# Minibinder substitutions against adenosylcobinamide kinase

The target is adenosylcobinamide kinase from Actinomycetes, possibly a single domain of it.

Target sequence: MRYLATSVPDPADLDFAERIAKHRDRRPGSWTVVESADPATVLRGPAFDGATLVDDIGTWLTARIDARDAWESPRGTVTPDTDALVAAVAAYPRRLIIVTPEVGMGVVPATRSGRLFRDEIGTLNQRLAHTCDEAFLVVAGLPLRLK

Starting minibinder sequence: QSEKERKRFRKVLLFNFPAPEAAENEEQRKEWMELREAFVEAIAEVMNKYSEEEGEEEGEEEAEEEDEEMIEAFEEIAEKWREKQNQ

Modelled complex:
């Protein structure tokens, strides 16, 4: 199995470092782990002979907005990045599971950055759900098949 | 590979629970993060079980069995969570 970790470790956060160590200890030695992964780039590369898990798109999207210094930019500034991800997913020929936060059912954020993220992840999630073969919504720990 | 089998290769799991950003305090935020991590770990464990076979796509029956096993794991995590809430 290939595991794409999109989170970037914060060495100053000791609670975060401890949680990462616990997860690492539970991983089988046969996993191929890509830390700080960019799934848009990785999925365009050679197909992995096995299943790939992307954990998660929310953290990835945050990193793309950060990299463009786009938190104060108009909606659509990260469209080149999200277009690349959707295209990579659409073309990927092997087993793929994508984990992403769904925030469209929650309270609208009070901050500009929160509203930007909500709008961008909502649009991206709709495109990913359309592109993938199956989509599940997990609410209160209960899965609902969307397609 | 048949077109039908290829179309079942890519799944997206949308998690609207827990939302640590909505937590009222740090203890609740940590609990909600741990719950989300438990779901991700359950997904990874099921995928690893069904991905140990080299290079071949599983049949439709095995894909359904994988989905069913994920659902059972999610239900078990949710029940443990509800029991914890009663403490």
């Amino acid at each position: 199995m290939r595991y794409l970790a999109t989170s970037v470790p914060d060495p100053a956060d000791l609670d975060f470092a401890e949680r990462i160590a616990k997860h690492r200890d539970r991983r089988p030695g046969s996993w191929t782990v890509v830390e700080s992964a960019d799934p848009a780039t990785v999925l365009r590369g050679p197909a992995f002979d096995g299943a790939t898990l992307v954990d998660d798109i929310g953290t990835w999207l945050t990193a793309r907005i950060d990299a463009r210094d786009a938190w104060e930019s108009p909606r659509g500034t990260v469209t080149p990045d999200t277009d690349a991800l959707v295209a990579a997913v659409a073309a990927y020929p092997r087993r793929l599971i994508i984990v992403t936060p769904e925030v469209g059912m929650g309270v609208v954020p009070a901050t500009r950055s929160g509203r930007l993220f909500r709008d961008e992840i909502g649009t991206l999630n709709q495109r990913l759900a359309h592109t993938c073969d199956e989509a599940f919504l997990v609410v209160a720990g209960l899965p609902l098949r969307l397609k | 590979q048949s077109e039908k089998e290829r179309k079942r290769f890519r799944k997206v799991l949308l998690f609207n629970f827990p939302a640590p950003e909505a937590a009222e305090n740090e203890e609740q935020r940590k609990e909600w993060m741990e719950l989300r991590e438990a779901f991700v770990e359950a997904i990874a464990e099921v995928m690893n079980k069904y991905s140990e076979e080299e290079g071949e796509e599983e049949g439709e029956e095995e894909a359904e069995e994988e989905d069913e096993e994920m659902i059972e794991a999610f239900e078990e995590i949710a029940e443990k969570w509800r029991e914890k809430q009663n403490q």

All structures and binding changes here come from a model evaluating predicted interfaces, not from measurements.

## The binder's strand and the helix before it

The first variant combines K11I and F15Q in the binder's strand and ranks about level with the starting design, which remains the baseline. Both original residues only graze the target. In a shifted pose, I11 packs against target residues including L128, A129 and C132, while the backbones of I11 and Q15 hydrogen-bond to the target strand spanning E134 to V138. These added contacts bring no clear predicted gain.

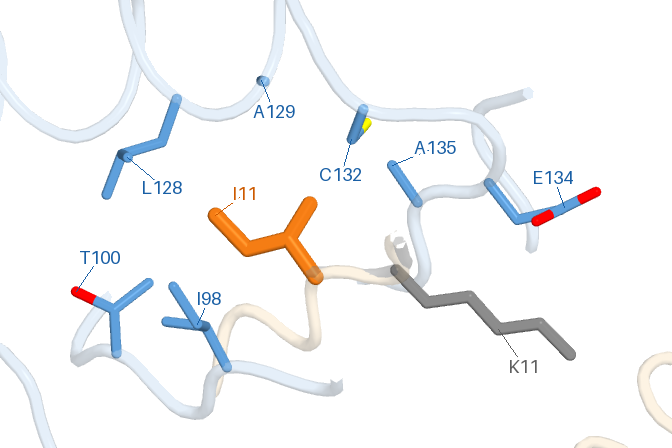
K11I near target L128, A129 and C132, with the old side chain in gray, the new one in orange and target residues in blue. Each close-up shows one of several predicted models, with close polar atoms joined by dashes; a bond that most other predictions lack is treated as absent in the text.

R6N, in the binder's first helix, together with K11P is predicted to be tolerated, leaving the baseline unchanged. Position 6 gives up a marginal contact with target D133. P11 rests on target L96 and C132 and forms a backbone hydrogen bond with D133, which proline can do only as an acceptor.

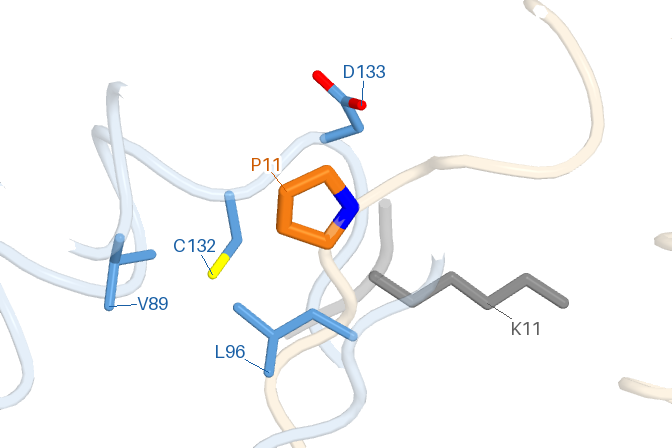
K11P beside target V89, L96, C132 and D133, with the old binder superposed on the new pose.

## Helix 2 and its surroundings

A variant carrying K30H, M47D and E52Y ranks lower and is dropped. The model cannot place it reliably, so only the old contacts offer clues. Binder K30 forms a salt bridge with target D15, E52 brushes target S30, and M47 lies against target M1, A51, L53 and I97. Putting a carboxylate on that nonpolar patch is a plausible cost, though the substitutions cannot be separated.

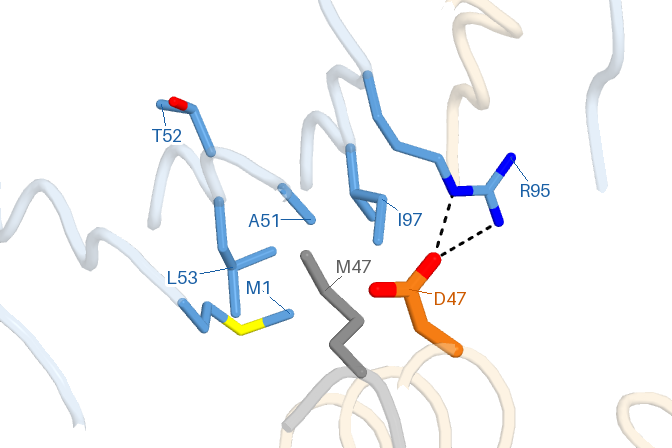
M47D among target M1, A51, L53 and I97.

Next come M33Q, I43Q and N48D, all in binder helix 2. The calculation strongly disfavors them and finds no dependable pose. In the baseline, which stays, M33 hardly reaches target R19, I43 packs against target L53, and N48 both packs against and hydrogen-bonds to target W31. More polarity at 43 and a charge at 48 may each disturb this face.

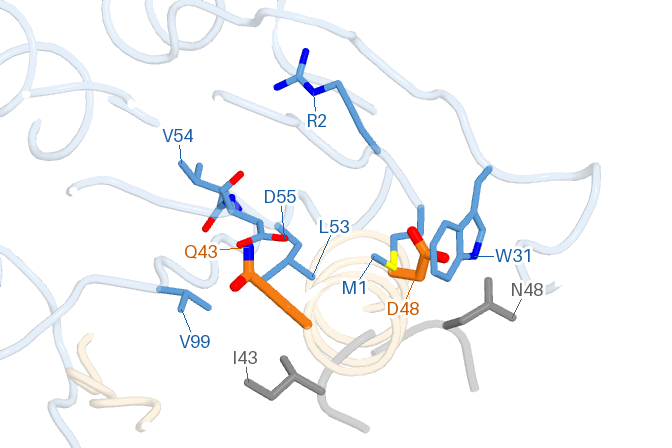
N48D and I43Q near target W31 and L53, with the variant superposed on the earlier design's pose.

K7S with E41D makes no appreciable difference to the ranking and is not adopted. Binder position 7 goes from no stable contact to grazing target D133. The shorter D41 no longer packs against target H23 but retains the salt bridge with target R26, suggesting that either acid can serve here.

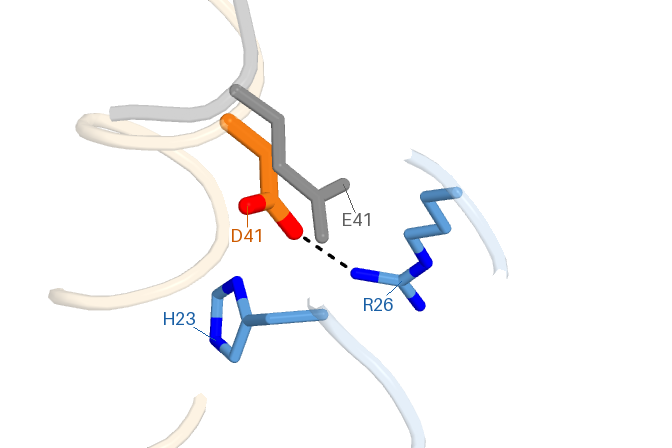
E41D beside target H23 and R26.

The combination of K7M, I43R and I71E is a poorer predicted binder, so the baseline holds. No trustworthy pose emerges. Binder K7 has no lasting contact to lose, whereas I43 and I71 cover target L53 and P143. Placing charges against those nonpolar side chains is the likelier explanation.

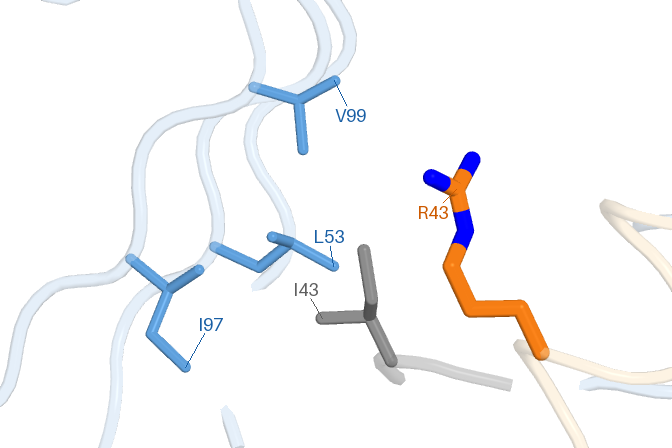
I43R near target L53, I97 and V99, with the variant superposed on the earlier design's pose.

## The target's strands and the helices flanking them

V12R, alone in the binder's strand, is predicted to be advantageous and becomes the baseline. V12 makes only glancing contacts. R12 forms a salt bridge with target E134, packs against F136 and pairs its backbone with L96 and I98. Farther along, binder N16 gains backbone hydrogen bonds with target T100 and E102. The benefit may therefore come from seating the whole strand as well as from pairing charges.

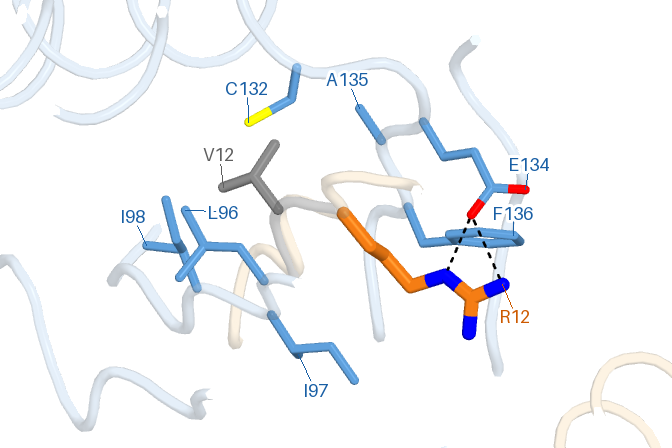
V12R with target L96, I98, E134 and F136.

F15D is predicted to be severely damaging and is discarded. In the current baseline, binder F15 packs against target T100, E102, N125, L137 and L146, with its backbone bonded to F136 and V138. With aspartate, the model finds no convincing placement. Removing the ring and bringing a negative charge toward leucines and E102 probably both hurt.

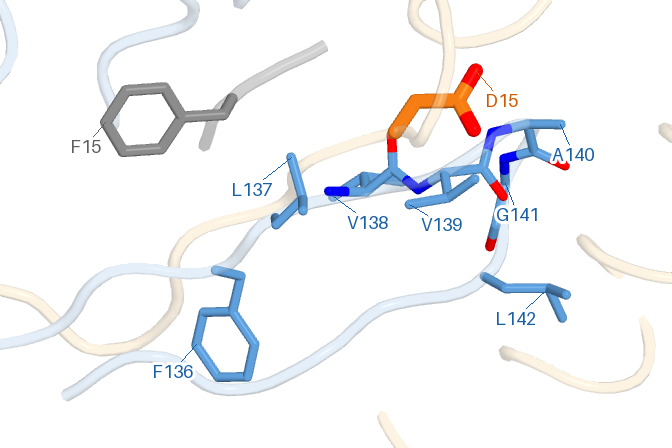
F15D near target F136, L137 and V138, with the variant superposed on the earlier design's pose.

Pairing E45G in binder helix 2 with F74L in helix 3 leaves the ranking essentially unchanged, and the baseline stays. Neither residue at 45 holds a contact. L74 packs against target V138 where F74 covers G141 and P143, so a smaller hydrophobic side chain appears workable in this setting.

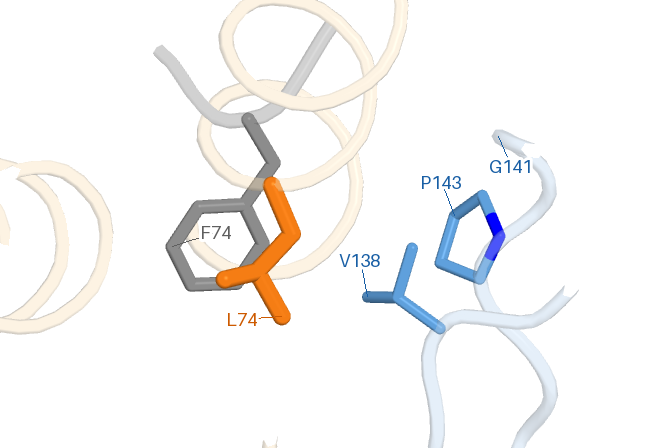
F74L beside target V138, G141 and P143.

The calculation favors F15Y with N16M, and both strand substitutions enter the baseline. Y15 preserves the phenylalanine's packing and adds a hydrogen bond to the backbone of target N125, presumably through its hydroxyl. M16 keeps the asparagine's backbone bonds to target T100 and E102 while adding nonpolar packing against V99 and V138. Each supplies something new without breaking the strand pairing, and either could account for the gain.

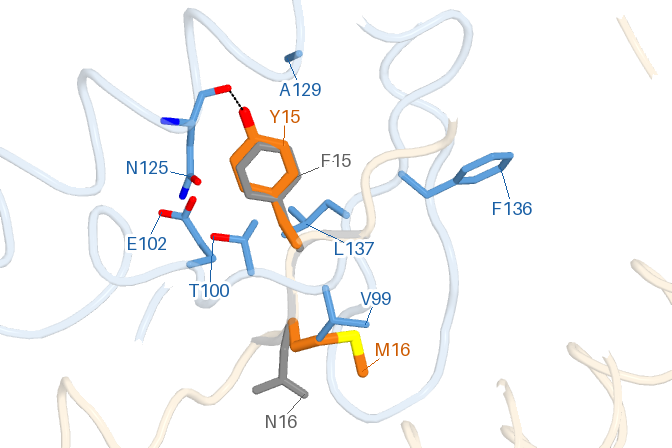
F15Y and N16M with target V99, T100, E102, N125 and L137.

With L13Q in the strand and D67N in helix 3, the design ranks lower and is set aside. Binder L13 nestles among target I98, T100, L128, A129 and C132, its backbone paired with E134 and F136. In the variant's shifted pose, Q13 hydrogen-bonds to target R95 and E134, and its backbone pairs with L96 and I98 instead. Position 67 gains only a faint contact with target E134. The leucine likely helps hold the strand in register by filling a hydrophobic site.

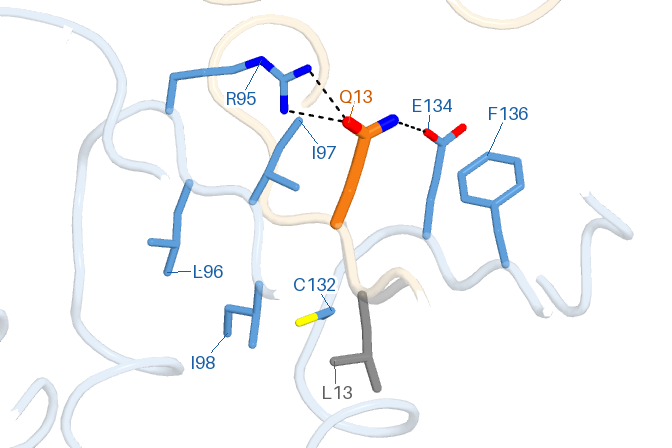
L13Q near target R95, L96, I98 and E134.

## Peripheral positions and the strand's contacts

E56L, in binder helix 3, is predicted to be neutral and is not carried forward. Neither side chain contacts the target consistently, so the added hydrophobicity has no evident partner. Binder I43 loses its packing against target I97 without a clear effect on the ranking.

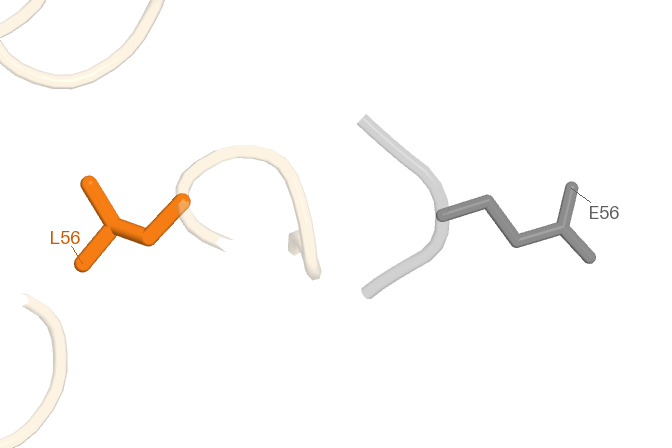
E56L, with the old binder superposed on the new pose and no target residue close enough to draw.

R12V, E21Y and E45Y together give a much poorer predicted binder, and the baseline is retained. V12 keeps the arginine's backbone bonds and packing but lacks its salt bridge with target E134. The loop residue Y21 removes a negative charge near target D56 and adds V103 to its packing against P101 and F117. Y45 only skims the target from H23 to R26, where E45 skims W31, and binder E41 loses its salt bridge to R26. The lost charge pairs may contribute, but no single substitution can be blamed.

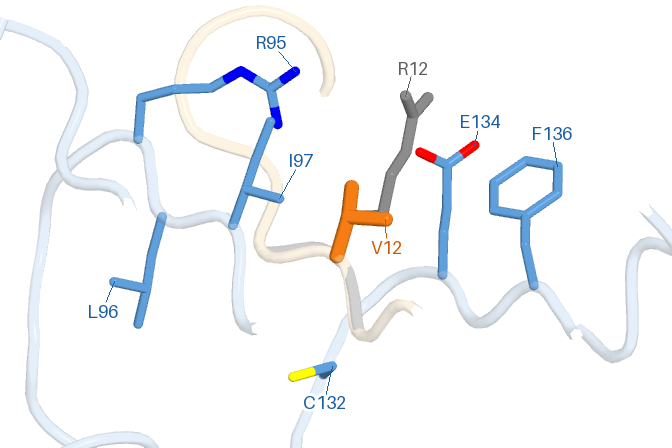
R12V beside target L96, I97, E134 and F136.

E24L, in a binder loop, is combined with E41V, and the pair ranks far below the baseline and is dropped. Position 24 loses a slight contact with target V107. V41 packs against target W31 but cannot form the salt bridge with R26 that glutamate and aspartate both make. Binder F17 also loses backbone bonds to target V138 and A140, so the cost may extend beyond the missing charge.

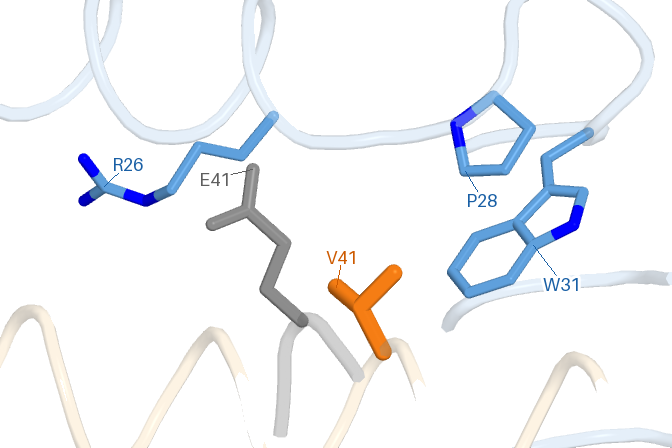
E41V near target R26, P28 and W31.

On its own, M16E is strongly disfavored by the calculation, so methionine stays. Binder E16 retains the backbone bonds to target T100 and E102 but loses the packing against V99 and V138. Since neutral asparagine is accommodated here in earlier baselines, a charge beside these valines probably adds to the cost of the lost packing.

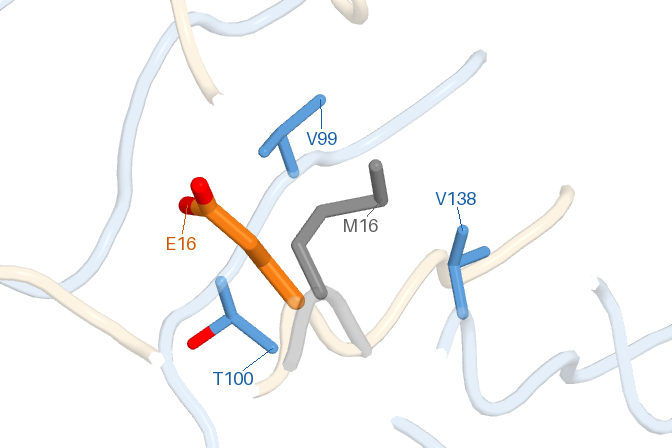
M16E beside target V99, T100 and V138.

## The strand's entry and the patch around target W31

A variant with K11R, E45L and S51E ranks higher, and all three join the baseline. Like the lysine, binder R11 hydrogen-bonds to the backbone of target V89 and A90. It gives up the bond to Y92 but adds a salt bridge with D133. L45 turns a marginal contact with target W31 into hydrophobic packing. Where S51 only grazes target M1, the loop residue E51 hydrogen-bonds to its backbone and packs against M1 and G50. The credit cannot be divided among them. Binder R12 loses its salt bridge with target E134, so that pair appears dispensable here.

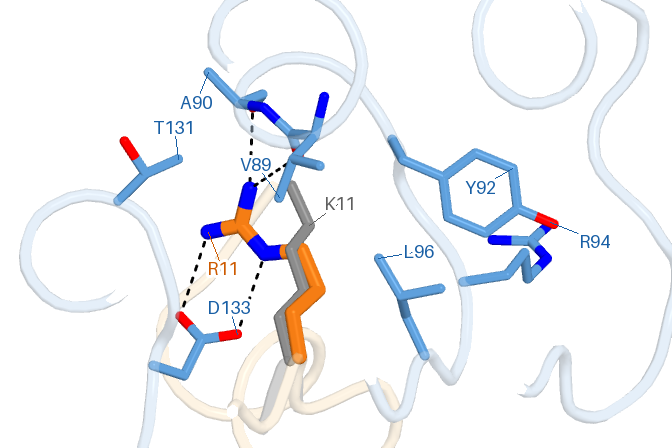
K11R with target V89, A90, Y92 and D133.

A44M in helix 2, with E58M and F74L in helix 3, is predicted to be damaging and is not kept. Binder M44 adds target Y3 to the alanine's contacts with M1 and W31, but nearby I43 and M47 lose packing against target I97 and L53, respectively. The larger side chain may prop the helix away. M58, replacing a residue with no stable contact, merely brushes target R95. L74 loosens the phenylalanine's contacts with target V138 and G141, so it may share the blame despite being tolerated earlier.

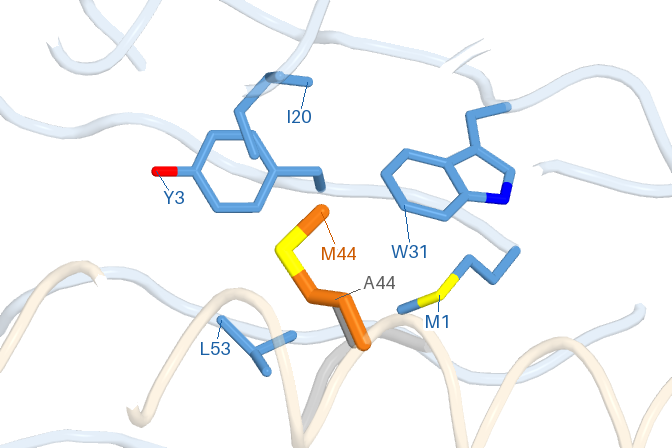
A44M among target M1, Y3, W31 and L53.

## The interface as a whole

The best design carries K11R, V12R, F15Y, N16M, E45L and S51E. It ranks far above the starting design, and its interface is predicted with confidence.

Final sequence: QSEKERKRFRRRLLYMFPAPEAAENEEQRKEWMELREAFVEAIALVMNKYEEEEGEEEGEEEAEEEDEEMIEAFEEIAEKWREKQNQ

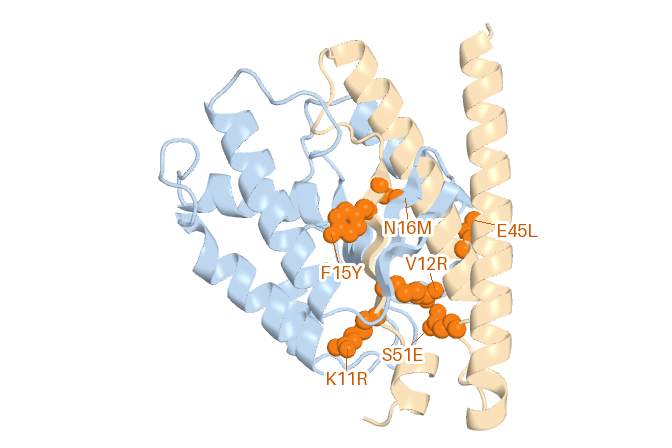
The final complex, with the target in pale blue, the binder in pale orange and side chains that differ from the start as orange spheres.

The predictions favor a binder strand, around positions 10 to 17, whose backbone pairs with target L96 to E102 on one side and D133 to A140 on the other. Arginines suit binder positions 11 and 12, near acidic target D133 and E134, although only R12 is shown to help by itself. The middle of the strand calls for nonpolar bulk: leucine at 13, an aromatic ring at 15, and methionine at 16 against target V99 and V138. Tyrosine at 15 can also bond to the backbone of target N125.

On binder helix 2, the favored pattern is hydrophobic I43 and M47 over target L53 and I97, with small A44, nonpolar L45 and neutral N48 around target W31. An acid at binder position 41 complements target R26, and E51 reaches target M1. In helix 3, I71 and F74 cover target P143, V138 and G141. These preferences are less certain because they rest on combined substitutions.

The clearest things to avoid are acidic side chains at binder positions 15 and 16, each predicted to be very damaging alone. The combined variants also argue against polar or charged replacements at 13, 43, 47 and 71, against losing the acid at 41, and tentatively against extra bulk at 44. Adding hydrophobicity away from the target, as at binder position 56, brings no predicted benefit.